Q: The target is signal peptidase I from Terrimonas ferruginea: MKKKLKYTFIIVISLLALWAIGQMTNAFRRLSSGGIANYPTFQNREGFFVSNLKKPSRFDFICYNANSAQFGRHAKLFRLCGLEGDKIEIRDGRLFVNDVDADKDLSLAHNYILAANEWERVKTIDTLANPFVTNTTSDSVTTYLSDKLVATHGIKCRRLTIPKDEINKGIQEQFKQSWNQDHFGPIIVPEGKYFVLGDNRSYAEDSRYTGFVDKSDYVATVLGRR

The starting minibinder is: SRREKINDFVKKALQDQWVFDEDDDDDLEDFLQAILNGAKKRGLLSPDATIEELVSLLNDKIVEEILVTYSRDGSSKEVKEMLRKKLQ

Co-folded model of the target and the binder:
């Protein structure tokens, strides 16, 4: 009995040590998201689990380090939409991976314009309290809305897309192409790289602006949320 | 203008998806400190600029977005009051 209790304590202490090592090495870690760039899939401050023991698959969420002159090192979270060798193209705001419509199976948010009185109704439906209003006139509101929310509740609104001839300067600097967020590619993901997108497609500062993610910057794959 | 460049810089930071430790109540201050450090590196603010100086230059919409996104009950009272004062 006393030997059995001693072995039980050793096992418990060993499991706590493994858990702590897992946290320190990103083998298993609990994190929280900051911001709405992956709305509606992630809510602001949503907790989630990650592991670097899971090889990321296409359309997993990954955490990776960003080392930019602007912000220094910080971890980012976006959906892995392109593996090396994948052909990436966005046509009128819809993602195609290897010429297959990838967006049909994803829960996304986009920029919408709606009447001010319809926006008052939307505020009573969306308990997340956070698509940010991007513009307001006396009659209308422009904001980010979940596509599913719009469809499910019959929200009277129009999705905004950037016209093909409106060149994004930042994207042009990054890729040397006359593209924008809604008319992007086609481009092949280079060897050793990932291409990531936020689920809040009109909002996110993702690979369309910052370029490919180097596999050496990979930290961990999202296992589950909450 | 310098103010416009600072607000564009902060807007891009807000459009990123930041990741924090689950138990960390310092997200608001950490975000603002990262932005301050980045602005100093780009020469948009002097090397000895403060968070208060940064906040004084932000548009009201940017300040509102920062508060909604990063403010928590456990966030620094001084930082929260600084941002709220800017909106008055």
């Amino acid at each position: 009995m006393k030997k059995k209790l001693k072995y039980t304590f050793i096992i418990v202490i060993s499991l706590l040590a493994l858990w702590a090592i897992g946290q320190m090495t990103n083998a298993f870690r609990r994190l929280s998201s900051g911001g709405i760039a992956n709305y509606p899939t992630f809510q602001n401050r949503e907790g989630f689990f990650v592991s670097n023991l899971k090889k990321p698959s296409r359309f997993d969420f990954i955490c990776y380090n960003a080392n930019s002159a602007q912000f220094g090192r910080h971890a980012k979270l976006f959906r892995l939409c392109g593996l090396e060798g994948d052909k990436i193209e966005i046509r009128d705001g819809r993602l195609f991976v290897n010429d297959v419509d990838a967006d049909k199976d994803l829960s996304l948010a986009h920029n919408y314009i709606l009447a001010a009185n319809e926006w008052e109704r939307v505020k009573t439906i969306d308990t997340l309290a956070n698509p940010f209003v991007t513009n307001t006139t006396s009659d209308s509101v422009t904001t980010y809305l979940s596509d599913k929310l719009v469809a499910t509740h019959g929200i009277k609104c129009r999705r905004l897309t950037i016209p093909k001839d409106e060149i994004n300067k930042g994207i042009q600097e990054q890729f040397k192409q006359s593209w924008n967020q809604d008319h992007f590619g086609p481009i092949i993901v280079p060897e050793g790289k990932y291409f990531v997108l936020g689920d809040n497609r009109s909002y996110a500062e993702d690979s369309r602006y910052t370029g490919f993610v180097d596999k050496s910057d990979y930290v961990a794959t999202v296992l589950g949320r909450r | 203008s310098r103010r416009e460049k600072i607000n564009d810089f902060v807007k891009k930071a807000l459009q990123d998806q930041w990741v924090f430790d689950e138990d960390d109540d310092d997200d608001l201050e950490d975000f603002l400190q990262a932005i301050l450090n980045g602005a100093k590196k780009r020469g948009l603010l002097s090397p000895d600029a403060t968070i208060e100086e940064l906040v004084s230059l932000l548009n009201d919409k940017i300040v509102e977005e920062i508060l909604v996104t990063y403010s928590r009950d456990g966030s620094s009272k001084e930082v929260k009051e600084m941002l709220r004062k800017k909106l008055q």

A: All structures and binding outcomes here are computer predictions, not measurements.

Q: Is a candidate with binder substitutions E22→R and Y70→Q better, worse or equivalent?

A: Equivalent, by prediction. Loop residue E22 gives up its salt bridge to target R30, and position 70 in helix 4 loosens against target G34. Neither contact appears essential. The starting design remains the parent, which changes only when a candidate improves on it.

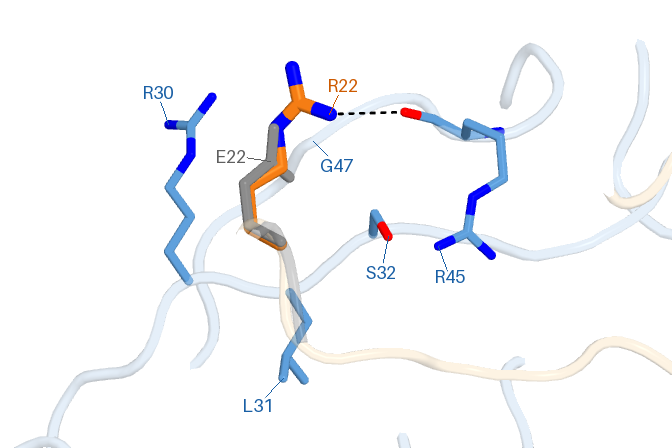
E22→R near target R30, S32 and R45, with the old side chain gray, the new one orange and target residues blue. The close-ups each come from a single predicted structure, whose polar contacts are dashed; only those that persist from model to model count as bonds in the text.

Q: What is the net effect of E65→L?

A: A predicted loss in binding. In helix 4, leucine still rests against target F132 but cannot make glutamate's hydrogen bond to target Y203, suggesting that this polar link matters.

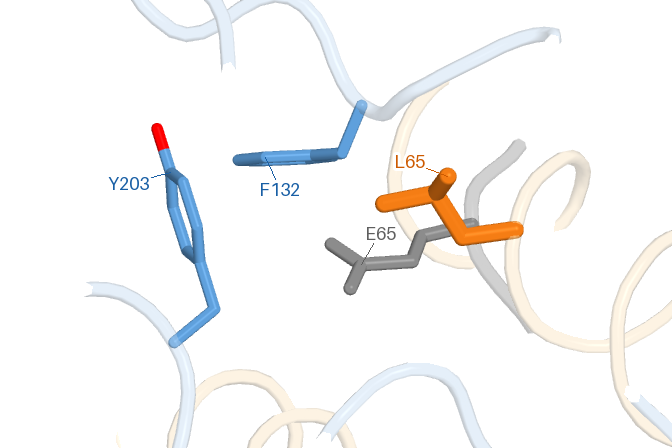
E65→L beside target F132 and Y203.

Q: Does V19→Q make a better or a worse binder?

A: A worse one, as modelled. Valine, on the binder's strand, nestles among target L31, F48, A75, K76 and L77. Glutamine keeps only the A75 contact and loses the backbone hydrogen bond there. Its amide probably suits this largely hydrophobic patch poorly.

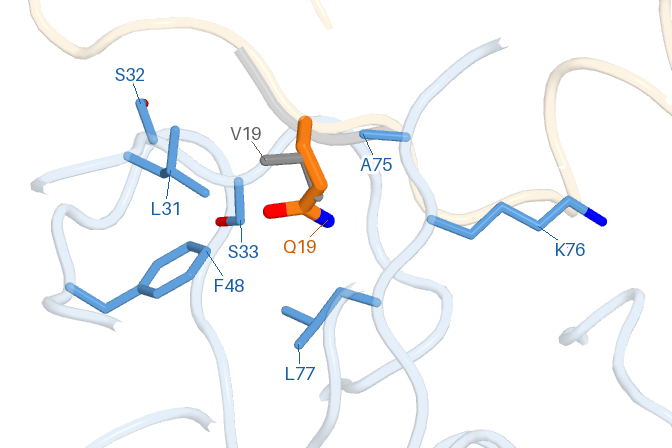
V19→Q among target L31, F48, A75 and L77.

Q: Can I make E22→R alone without losing binding?

A: Yes, binding is expected to hold steady. Arginine only grazes target S32, and the bridge to target R30 again appears dispensable. With no gain, the parent stays.

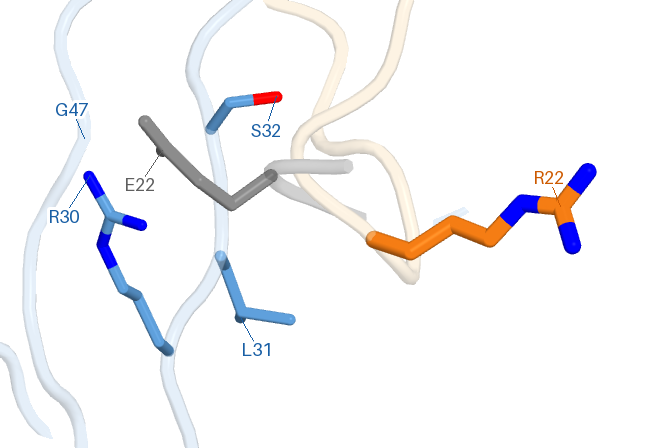
E22→R near target R30, L31 and S32.

Q: Briefly, how do L14→F and V68→L change binding?

A: They erode predicted binding. Position 14 in helix 1 loses its backbone hydrogen bond to target Y203, while position 68 in helix 4 comes away from target F132. Either substitution could be responsible.

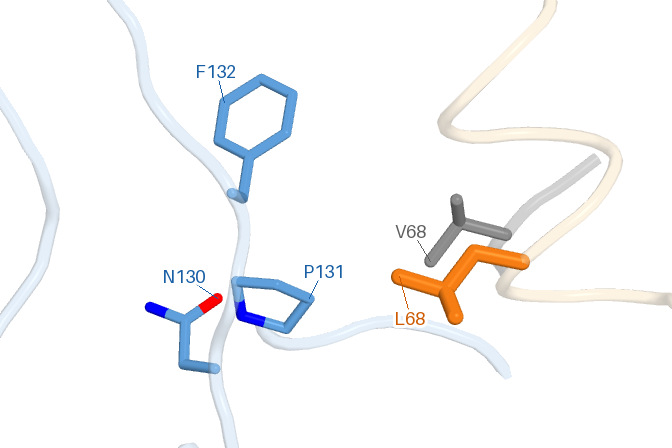
V68→L near target N130, P131 and F132.

Q: Evaluate L14→Y: better, worse or equivalent?

A: Worse, by prediction. Tyrosine lies against target F132 and Y203, but the hydrogen bonds to Y203 from its own backbone and from binder E65 disappear. Both aromatic replacements lose that backbone bond, so a ring may be too bulky here.

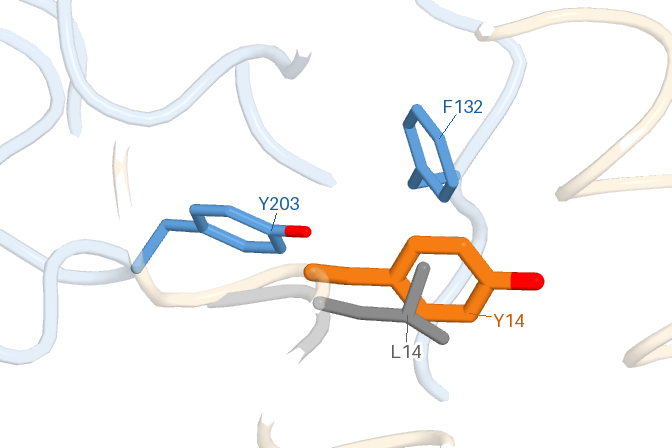
L14→Y beside target F132 and Y203.

Q: What is the net effect of Q17→L with F20→E?

A: A net loss in modelled binding. Loop residue Q17 hydrogen-bonds to target G34, G35, A37, N38 and L77, whereas leucine merely leans on the glycines. On the strand, E20 keeps the backbone bond to target S32 and trades contact with target G34 for a salt bridge to R45. The lost network may explain the drop, but neither substitution is isolated.

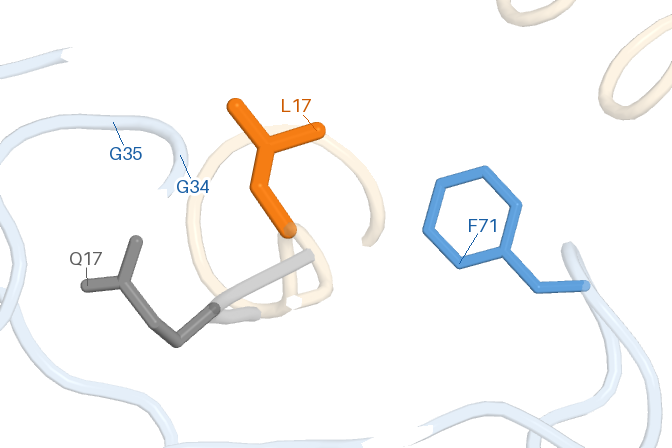
Q17→L near target G34, G35 and F71, with the old binder overlaid on the new pose.

Q: Does D24→S make the binder better or worse?

A: Neither; predicted binding stays comparable. This loop position has no lasting target contact with either side chain, and the parent keeps aspartate.

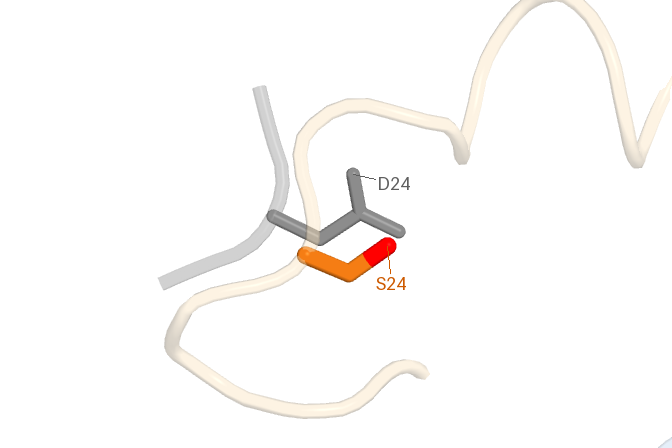
D24→S, with no target residue close enough to draw.

Q: Can I introduce K41→R and K61→L without losing binding?

A: Yes, modelled binding holds, though neither is carried forward. In helix 2, arginine only brushes target A69 through G72. In helix 4, leucine gives up a glancing contact with target V133. Both positions seem peripheral.

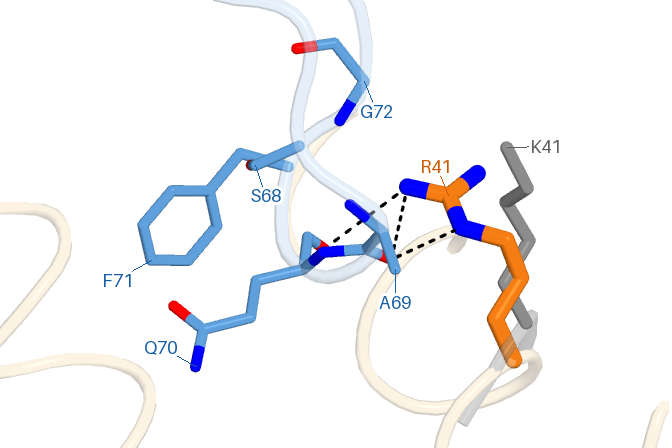
K41→R near target A69, Q70, F71 and G72.

Q: How does A34→R change binding?

A: It boosts predicted binding, and this candidate becomes the parent. Alanine in helix 2 has no steady target contact, while the longer arginine just reaches target F71 and H74. Contacts also shift elsewhere, with binder W18 settling against target G34, so those light touches may not be the whole explanation.

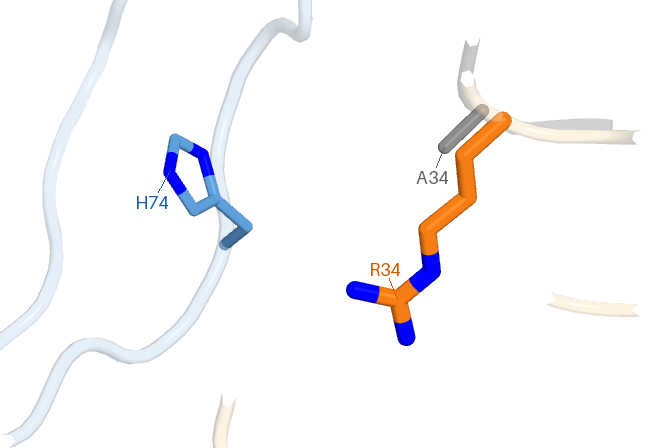
A34→R near target H74.

Q: On that parent, is E65→Y better, worse or equivalent?

A: Worse, as computed. Like leucine, tyrosine keeps contact with target F132 but loses the hydrogen bond to target Y203. Its hydroxyl, on a long, rigid side chain, apparently cannot stand in for glutamate.

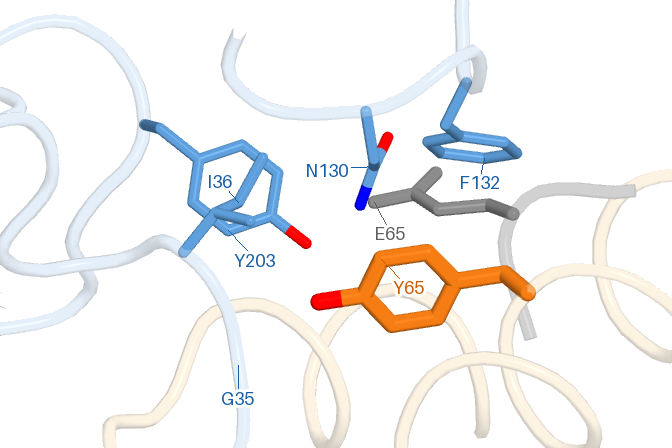
E65→Y near target I36, F132 and Y203.

Q: What is the net effect of K11→F with V68→F?

A: A predicted gain, and both join the parent. In helix 1, F11 lies against target Y203, which lysine only skimmed. F68 turns a faint touch on target P131 into close contact with N44, P131 and F132, plus a backbone hydrogen bond to N44. Both rings plausibly bury more nonpolar surface, though their contributions cannot be separated.

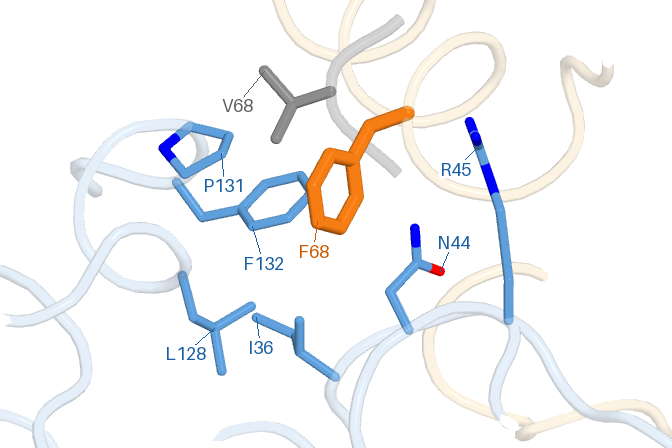
V68→F among target N44, P131 and F132.

Q: Do Q17→G, W18→F and R42→F make a better or a worse binder?

A: A better one, by prediction, and all three are carried forward. Glycine sheds glutamine's side-chain contacts but retains the backbone bond to target L77, which leucine lost. Next in the loop, F18 leaves target H74 and S33, stays against F71 and pairs its backbone with G34. In helix 2, F42 meets target A69, where arginine only grazed Q70. No single substitution can take the credit.

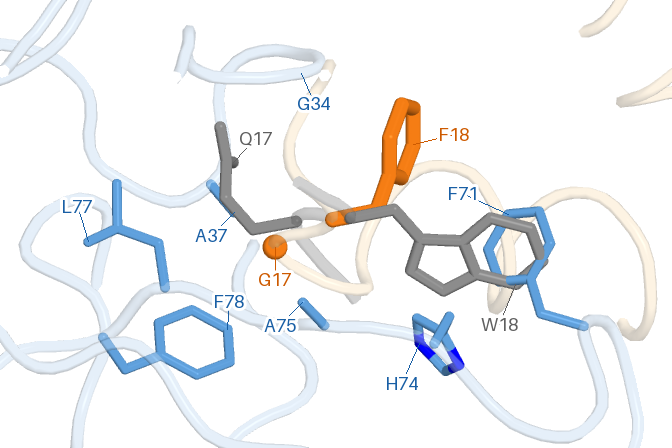
Q17→G and W18→F near target G34, F71, H74 and L77.

Q: Can I use T69→V without losing binding?

A: Yes, binding is expected to stay level, so the parent stands. This helix 4 position bonds to target N44 through its backbone, which valine does equally without a hydroxyl.

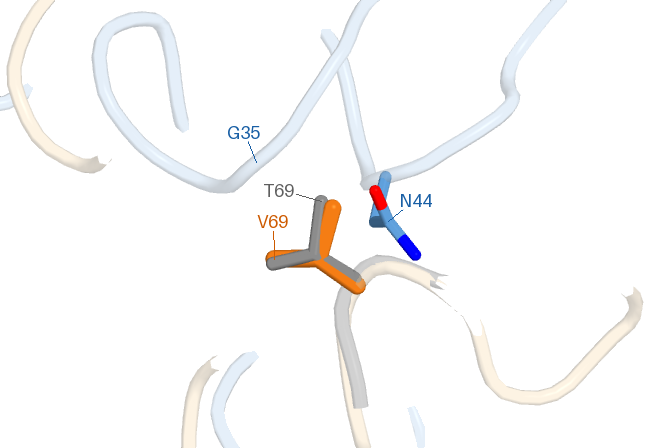
T69→V near target G35 and N44.

Q: Briefly, what does K12→Y do to binding?

A: It sharply erodes predicted binding. Lysine in helix 1 lies against target E205, whereas tyrosine scarcely reaches E205 or Q70. Binder L14 and Q15 also lose hydrogen bonds to target Y203. Replacing a flexible, positive side chain beside an acidic residue with a ring may unsettle this whole stretch.

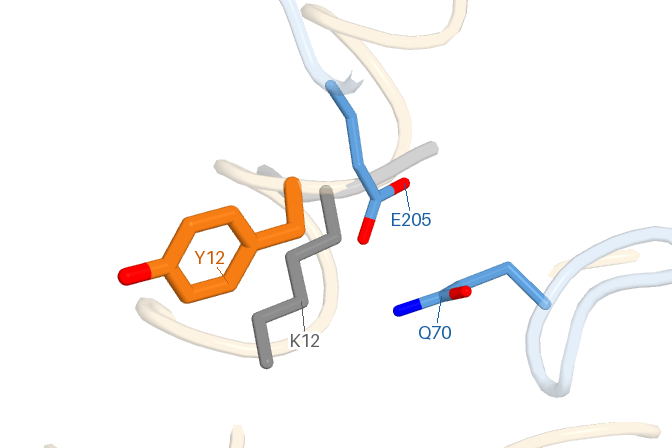
K12→Y near target Q70 and E205.

Q: What is the net effect of F20→D with R34→F?

A: A large predicted loss. Aspartate preserves the backbone bond to target S32 but gives up the ring's contacts with S33, G34 and R45. F34 still touches target F71 but cannot donate arginine's hydrogen bonds to the backbone of F71 and R73. Either loss could matter; both candidates with an acid at position 20 fare worse, but each carries another substitution.

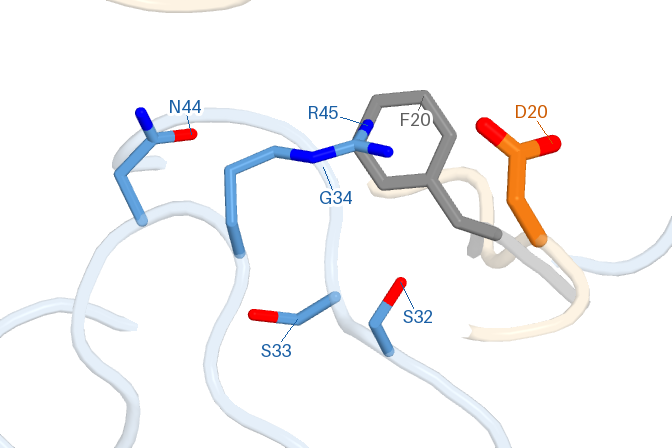
F20→D near target S32, S33, G34 and R45.

Q: Do Q15→R and E65→Q make the binder better or worse?

A: Neither; modelled binding is comparable, and the parent stays. In helix 1, arginine keeps glutamine's contacts and adds a salt bridge to target E205. Q65 preserves the hydrogen bond to target Y203, suggesting that this bond matters more than the charge, although the two effects could cancel.

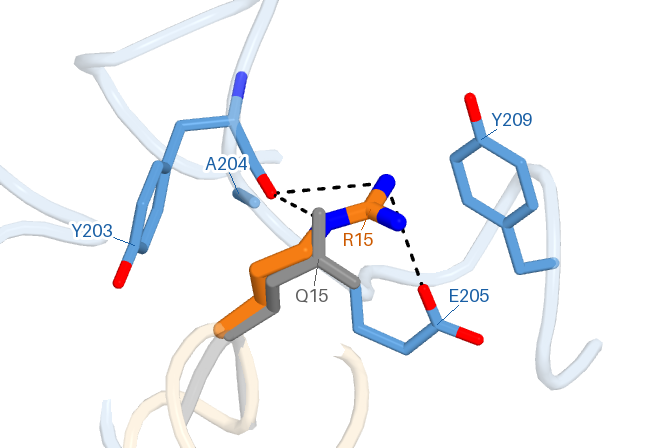
Q15→R near target Y203, A204 and E205.

Q: Which design is best overall?

A: The one carrying K11→F, Q17→G, W18→F, A34→R, R42→F and V68→F. It is predicted to bind far better than the start, with a confidently modelled interface: SRREKINDFVFKALQDGFVFDEDDDDDLEDFLQRILNGAKKFGLLSPDATIEELVSLLNDKIVEEILFTYSRDGSSKEVKEMLRKKLQ

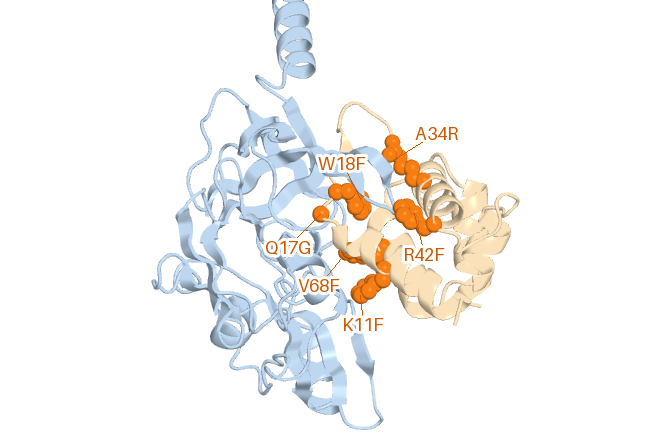
The final complex, with the target pale blue, the binder pale orange and side chains that differ from the start as orange spheres.

Q: What does this target want from a binder?

A: The predictions favor backbone pairing from binder positions 17, 18 and 20 to target L77, G34 and S32, with a hydrophobic valine at 19. Around that core they favor phenylalanines: 11 against target Y203, 18 against F71, 20 against G34 and R45, 42 against A69, and 68 against P131 and F132. Support for those rings, and for glycine at 17, comes from combined substitutions.

They also favor polar side chains in specific places: lysine at 12 beside target E205, arginine at 34 reaching the target backbone at F71 and R73, and glutamate or perhaps glutamine at 65 bonding to target Y203. Binder positions 22, 24, 41, 61, 69 and 70 tolerate the changes tried. The predictions argue against tyrosine at 12, aromatic rings at 14, glutamine at 19, probably acids at 20, and side chains at 65 that give up the bond to Y203.